# Substitutions in a nanobody against a DUF6915 domain

The nanobody covers a mostly helical surface of its target, a bacterial DUF6915 domain-containing protein, along with a neighbouring strand and loop residues. Structures and outcomes here are computed rather than measured, with each verdict on binding drawn from a predicted interface.

Target sequence: MAHPYHHAVSSARTFGGQPEEYLPIHNWFDQTKAHLPDVRHRALLHSSFGIFLCEQVFGATLTLATGRQVPVRLIGEQHVREDMGGEIPTVQDWLGDLPLRPWMTRGAARLSEEGT

Starting nanobody: EVQLVESGGGLVQPGGSLRLSCAASGRTSSIAAMAWFRQAPGQEREFVAGIWSSGGYTLYADSVRGRFTNSRDNSKNTLYLQMNSLRAEDTAVYYCAASDNQYTPFLSMLRTKSYWGQGTLVTVSS

Predicted starting complex, target first:
């Protein structure tokens, strides 16, 4: 789990509590480093859809040791903005230029070509 | 599977100190986090201190910060809780917990599948 600690410090500064309470969420966003060797690993979770998934995994709020509840959506938005130059890319932003492949469609034996 | 065995509980005067140990055995390489919880009579189990295996980062409940120190001896797979300046309100059964899921927040160990010891009693008598 490389280097989510700076995000955790930012979360504690913004939402309270201690950085260590936020590590599971920030580690979760960066898990894709194990699957792609460069910054493109972020295409999988550093997006508005990734933030939605984060809420499905962790629930709507993170409860701090003090009892304070922090919206998981806000923690996820902070992580993505910090890694993506202040932006929250959409799935379309990441995947809109992805070439269509035969395996993406059912039953087709023909390869799709540009302009097909 | 992970087994956890706590030890070190006992009777101590207010202002005194105790050191709890939690020995982990079994598939200890899968442990992503360990934590101490405590339960006073008539109360729910509450978080005391936790430590992540990766990075060794520790978290303390506000009620114990500055008095308790959590540490882990990786060579012995043992978690320690050094408890100083003990107060009557620290009286509880202390439980060691472990999780093999690095995405489980410490407080969520109470509601998710986690490994637990049988507990060790700490009594602080006034």
């Amino acid at each position: 789990m490389a280097h989510p600690y700076h995000h955790a410090v930012s979360s504690a500064r913004t939402f309270g509590g201690q950085p260590e309470e936020y590590l599971p969420i920030h580690n979760w966003f960066d898990q894709t480093k194990a699957h792609l060797p460069d910054v493109r690993h972020r295409a999988l979770l550093h997006s508005s859809f990734g933030i939605f998934l984060c809420e499905q995994v962790f629930g709507a709020t993170l409860t701090l040791a003090t009892g304070r509840q922090v919206p998981v959506r806000l923690i996820g938005e902070q992580h993505v903005r910090e890694d993506m130059g202040g932006e929250i890319p959409t799935v379309q932003d990441w995947l809109g230029d992805l070439p269509l492949r035969p395996w993406m469609t059912r039953g087709a034996a023909r390869l799709s070509e540009e302009g097909t | 599977e992970v087994q956890l065995v706590e030890s070190g509980g006992g009777l101590v005067q207010p202002g005194g100190s105790l050191r709890l140990s939690c020995a982990a055995s079994g598939r200890t390489s899968s442990i992503a986090a360990m934590a101490w919880f405590r339960q006073a009579p008539g109360q729910e189990r509450e978080f005391v201190a936790g430590i992540w295996s990766s990075g060794g980062y520790t978290l303390y409940a506000d009620s114990v910060r500055g008095r308790f120190t959590n540490s882990r001896d990786n060579s012995k797979n043992t978690l320690y809780l050094q408890m100083n300046s003990l107060r009557a309100e620290d009286t509880a059964v202390y439980y060691c917990a472990a999780s093999d899921n690095q995405y489980t927040p410490f407080l969520s160990m109470l509601r998710t599948k986690s490994y637990w010891g049988q507990g060790t009693l700490v009594t602080v008598s006034s």

Numbering runs sequentially along each chain, without an antibody scheme. In the binder's CDR2 loop, Trp52 rests on target Pro24 and hydrogen-bonds to the Glu20 backbone, Tyr57 lies against target Tyr5, Glu20 and Leu23, and Leu59 meets target Gln18 and Glu21. The backbone of framework Tyr60 hydrogen-bonds to target Gln18. In CDR3, Tyr103 sits against target Asn27, Trp28 and Phe58, Pro105 against target Pro24 and Leu62, and Leu107 against target Ala65.

Each mutant is made from and compared with the baseline, the best design so far.

1. Changing binder serine 54 to asparagine, leucine 59 to glycine and tyrosine 103 to methionine gives a far poorer predicted binder. Ser54 has no stable contact to lose, but glycine removes the side chain facing target Gln18 and Glu21, and methionine removes the ring beside target Trp28 and Phe58. The mutant cannot be placed reliably on the target, so its new contacts are unknown.

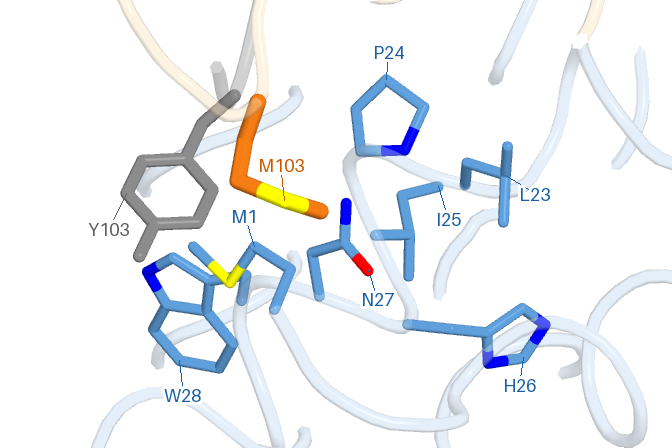
Tyrosine 103 (gray) to methionine (orange), overlaid on the baseline pose, with target residues including Pro24, Asn27 and Trp28 in blue. Dashes in these pictures mark polar contacts in a single prediction; a bond that most other predictions lack is treated as absent in the text.

2. With leucine 59 to asparagine, glutamine 102 to tyrosine and tyrosine 103 to serine, the mutant is predicted to bind much more weakly. No dependable complex emerges. Binder Gln102 only grazes target Pro24, so putting small polar groups at the two better-engaged positions seems the likelier cause.

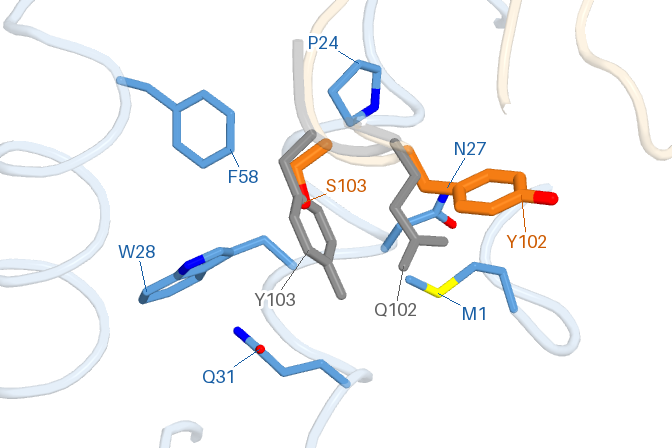
Tyrosine 103 to serine and glutamine 102 to tyrosine, overlaid on the baseline pose near target Pro24, Asn27, Trp28 and Phe58.

3. Tyrosine 103 to asparagine, alone, is expected to reduce affinity sharply. This one substitution is enough to leave the binding mode uncertain. A short amide probably cannot replace the broad ring that lies against target Asn27, Trp28 and Phe58.

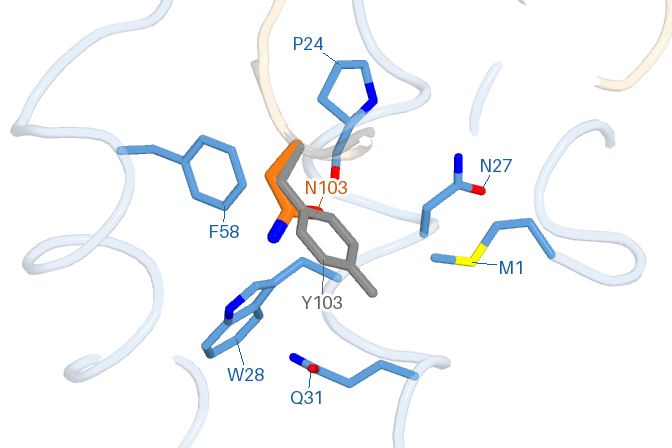
Tyrosine 103 to asparagine, overlaid on the baseline pose beside target Asn27, Trp28 and Phe58.

4. The mutant combining tyrosine 57 to leucine, tyrosine 103 to arginine and leucine 107 to phenylalanine greatly underperforms in silico. Two contacting rings disappear, while the side chain facing target Ala65 grows bulkier. Without a trustworthy model or separate substitutions, these effects cannot be untangled.

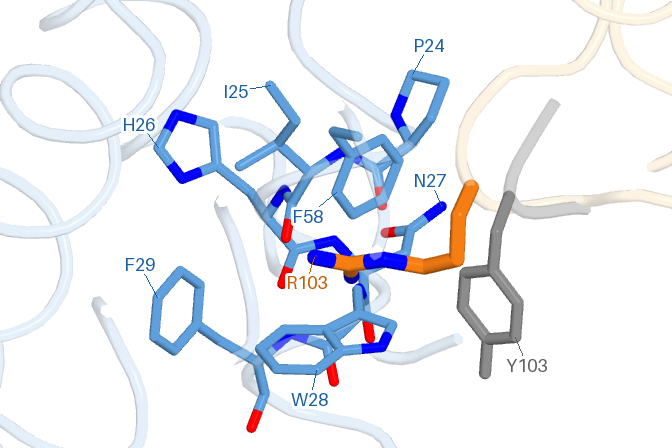
Tyrosine 103 to arginine, superimposed on the baseline pose near target Asn27, Trp28 and Phe58.

5. Tryptophan 52 to glycine, tyrosine 57 to glutamate and tyrosine 103 to histidine together make a much poorer predicted binder. Its placement is unresolved, plausibly because all three large aromatic side chains at the interface change at once. Glycine leaves nothing to cover target Pro24, and histidine offers target Trp28 a smaller, more polar ring.

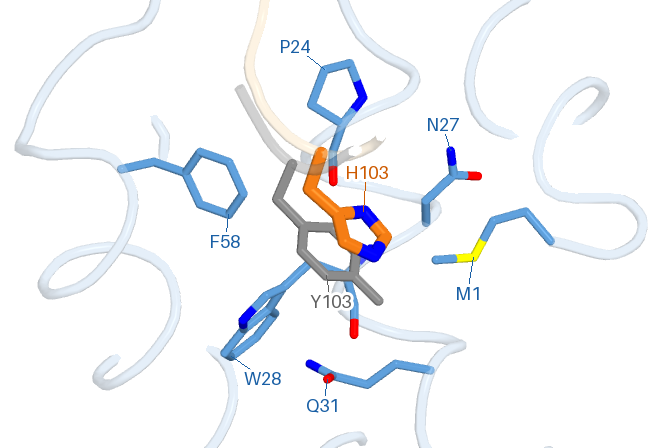
Tyrosine 103 to histidine, superimposed on the baseline pose beside target Asn27, Trp28 and Phe58.

6. Pairing tyrosine 57 to glutamate with tyrosine 103 to arginine is expected to reduce affinity greatly. The prediction settles on no clear arrangement. In the old one, glutamate would bring a like charge toward target Glu20, and arginine would set a flexible, charged chain where a ring meets target Trp28 and Phe58.

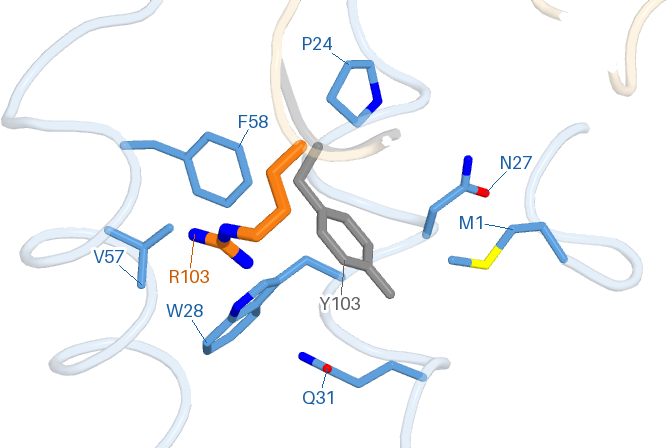
Tyrosine 103 to arginine, overlaid on the baseline pose near target Trp28, Gln31 and Phe58.

7. Carrying tyrosine 57 to leucine and threonine 104 to serine, the nanobody is predicted to bind far worse. It loses its well-defined position even with Tyr103 intact. Leucine may fail to span target Tyr5, Glu20 and Leu23 as tyrosine does, although the change at binder position 104, which only brushes target Pro24, could also contribute.

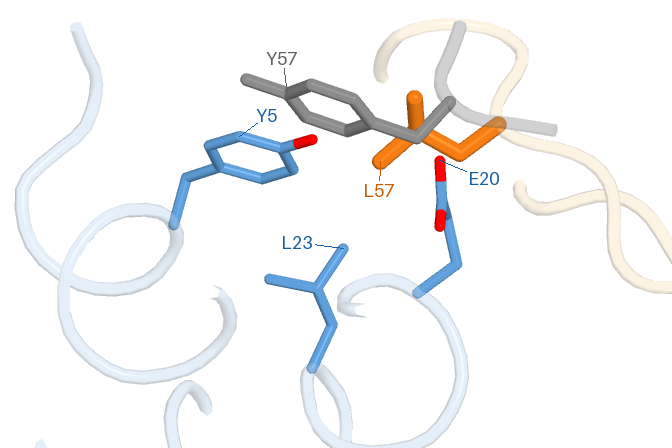
Tyrosine 57 to leucine, with target Tyr5, Glu20 and Leu23.

8. The single substitution of leucine 107 to glutamate yields a far poorer predicted binder. Leucine meets target Ala65, whose methyl side chain offers nothing to compensate a partly buried charge. That mismatch may be why no convincing complex is found.

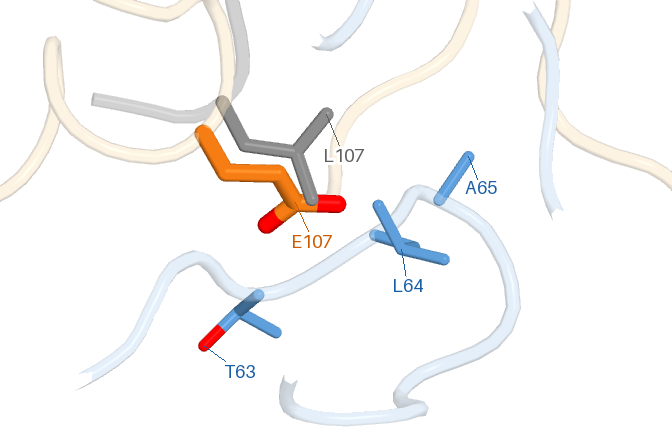
Leucine 107 to glutamate, with target Thr63, Leu64 and Ala65.

9. With leucine 59 to glutamine and threonine 104 to serine, the mutant underperforms in silico by a wide margin. Its contacts cannot be assigned. Leucine may suit the nonpolar stems of target Gln18 and Glu21 better than glutamine does, but the serine, shared with mutant 7, is also a suspect.

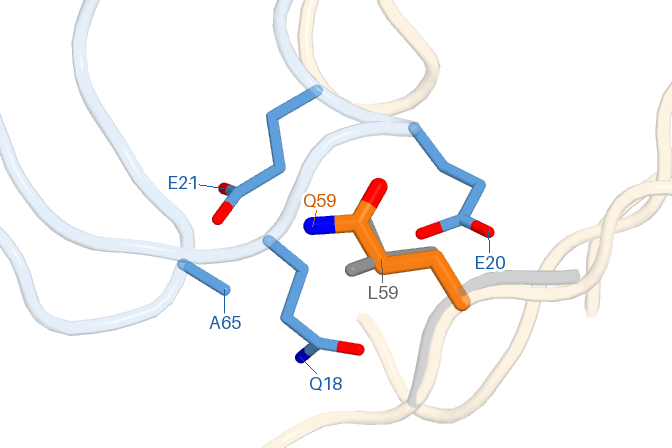
Leucine 59 to glutamine, overlaid on the baseline pose near target Gln18, Glu20 and Glu21.

10. Changing phenylalanine 106 to leucine and leucine 107 to valine is expected to enhance affinity greatly, and both substitutions enter the baseline. Valine keeps the nonpolar contact with target Ala65, while binder position 106 makes no lasting contact before or after. Binder Trp52 even loses its hydrogen bond to the target Glu20 backbone. The contacts do not explain the gain; perhaps smaller side chains let CDR3 settle more comfortably.

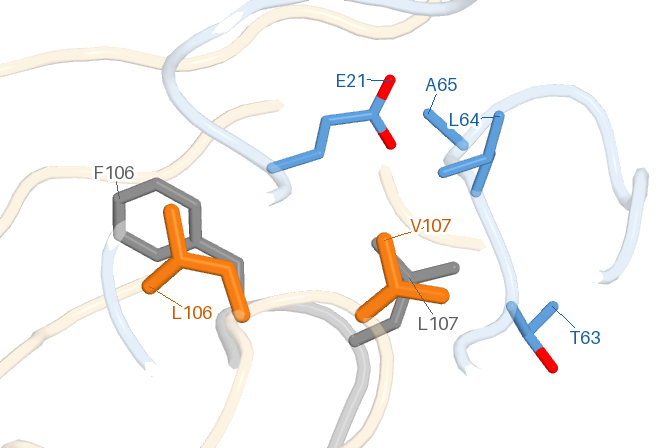
Leucine 107 to valine and phenylalanine 106 to leucine, with target Glu21, Thr63, Leu64 and Ala65.

11. The mutant with tyrosine 57 to isoleucine, glutamine 102 to leucine and proline 105 to asparagine is predicted to bind much more weakly. In the baseline, Pro105 touches target Pro24, Phe58 and Leu62. Asparagine would make that spot polar and the loop less rigid, while isoleucine removes the ring beside target Tyr5. Either could explain the lack of a reliable complex.

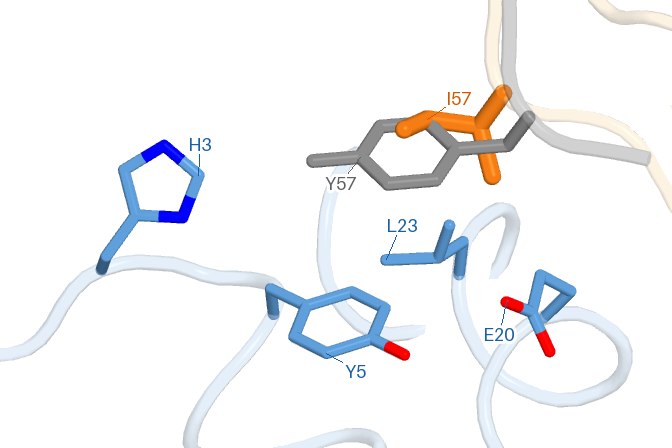
Tyrosine 57 to isoleucine, with target His3, Tyr5, Glu20 and Leu23.

12. Threonine 104 to valine gives a better predicted binder and is carried forward. Both residues merely skim target Pro24, so no new contact accounts for this. Swapping a hydroxyl for a methyl preserves the branched shape, and the less polar version may suit the loop better.

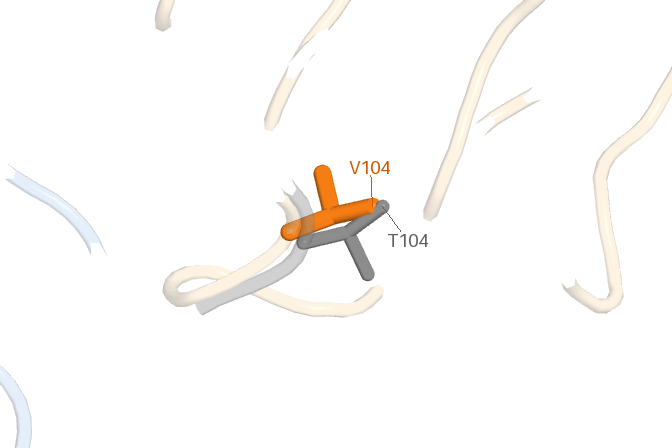
Threonine 104 to valine, with no target residue near enough to draw.

13. With serine 54 to aspartate, serine 99 to aspartate and tyrosine 103 to phenylalanine, the mutant is predicted to bind far worse. Phenylalanine retains target Asn27, Trp28 and Phe58 and adds Gln31, but binder Trp52 loses touch with target Glu20, and binder Pro105 with target Phe58. Neither the serines nor the aspartates engage the target steadily. The added negative charges might disturb the loops or repel this glutamate-bearing surface from a distance.

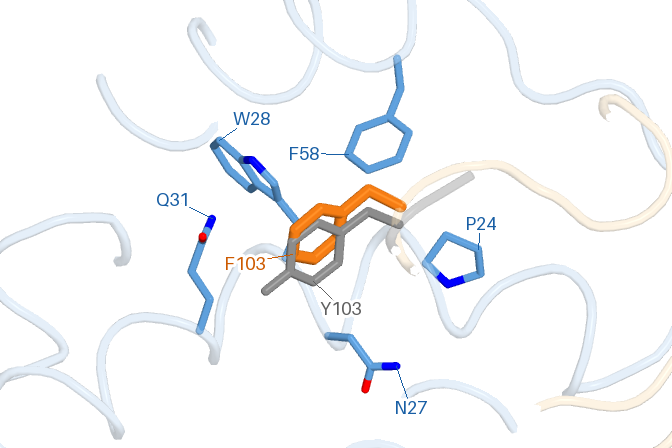
Tyrosine 103 to phenylalanine, with target Asn27, Trp28, Gln31 and Phe58.

14. The combination of aspartate 100 to proline, tyrosine 103 to phenylalanine and lysine 113 to alanine outperforms the baseline in silico, and all three are kept. Phenylalanine again adds target Gln31 to tyrosine's contacts, which suggests that one or both aspartates are the trouble in mutant 13. Binder positions 100 and 113 have no persistent contact in either form, though proline may stiffen CDR3. No single substitution can claim the gain.

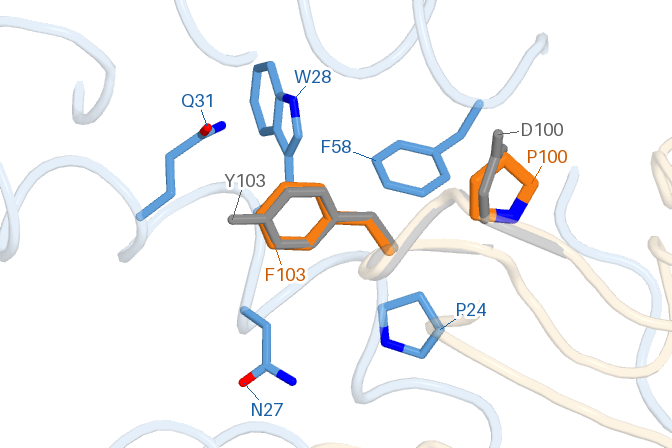
Tyrosine 103 to phenylalanine and aspartate 100 to proline, with target Asn27, Trp28, Gln31 and Phe58.

15. Valine 104 to leucine with valine 107 to glutamine is expected to reduce affinity steeply. Baseline Val107 lies against target Leu64 and Ala65, whereas the mutant has no secure placement. A polar group probably suits this patch poorly, echoing mutant 8, but the larger leucine at 104 may also distort the loop near target Pro24.

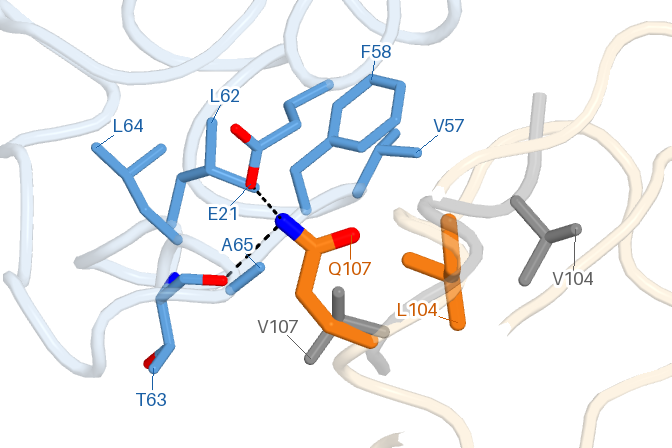
Valine 107 to glutamine and valine 104 to leucine, with target Phe58, Leu62, Leu64 and Ala65.

16. Leucine 59 to aspartate, by itself, makes a much poorer predicted binder. The contact with target Gln18 and Glu21 gives way to an ill-defined complex. Lost nonpolar surface and repulsion from Glu21 are both plausible causes.

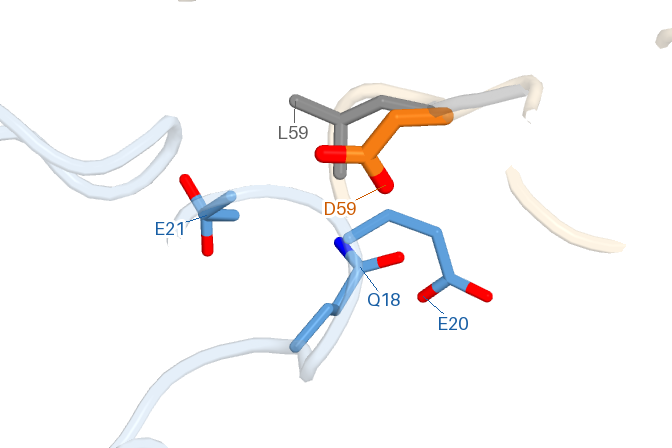
Leucine 59 to aspartate, superimposed on the baseline pose near target Gln18, Glu20 and Glu21.

17. After changing leucine 59 to tyrosine and phenylalanine 103 to isoleucine, the nanobody is predicted to bind far more weakly. Its orientation is uncertain. Isoleucine is hydrophobic but offers no flat face to target Trp28 and Phe58, and tyrosine may be too large beside target Gln18 and Glu21.

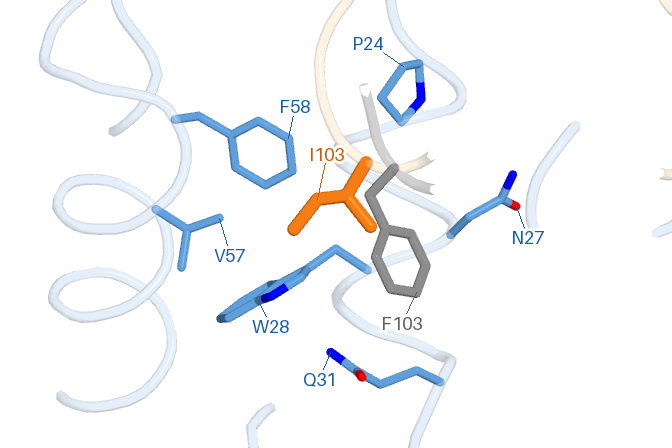
Phenylalanine 103 to isoleucine, overlaid on the baseline pose beside target Asn27, Trp28, Gln31 and Phe58.

The best design overall is mutant 14, which has a confidently modelled interface and is predicted to bind far more tightly than the starting nanobody. It differs from the start by Pro100, Phe103, Val104, Leu106, Val107 and Ala113.

Final nanobody: EVQLVESGGGLVQPGGSLRLSCAASGRTSSIAAMAWFRQAPGQEREFVAGIWSSGGYTLYADSVRGRFTNSRDNSKNTLYLQMNSLRAEDTAVYYCAASPNQFVPLVSMLRTASYWGQGTLVTVSS

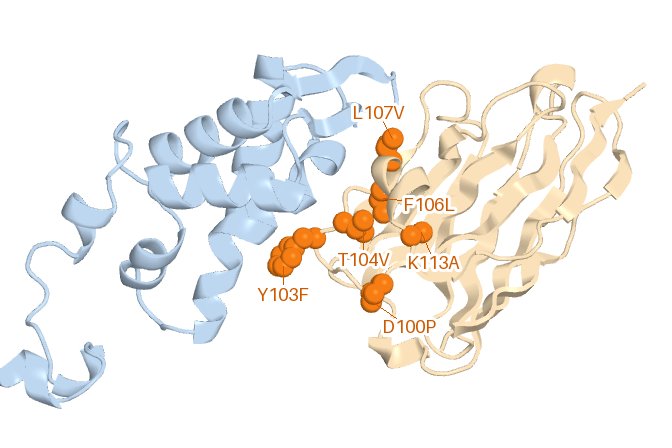
The whole final complex, with the target pale blue, the binder pale orange and side chains that differ from the start as orange spheres.

For this target, the predictions favor aromatic and compact nonpolar side chains. In CDR3, they favor phenylalanine or tyrosine at 103 against target Asn27, Trp28 and Phe58, and valine at 107 against target Leu64 and Ala65, paired with leucine at 106. Valine is preferred to threonine at 104, despite scant contact. In CDR2, they favor leucine at 59 beside target Gln18 and Glu21. Binder Trp52, Tyr57, Pro105 and the Tyr60 backbone complete the modelled interface and appear worth keeping, though none is tested alone.

The predictions most clearly disfavor asparagine at binder position 103 and acidic side chains at 59 or 107. Combined substitutions also argue, less firmly, against other replacements for the six-membered ring at 103, other polar residues at 59 or 107, and added negative charge at 54 and 99.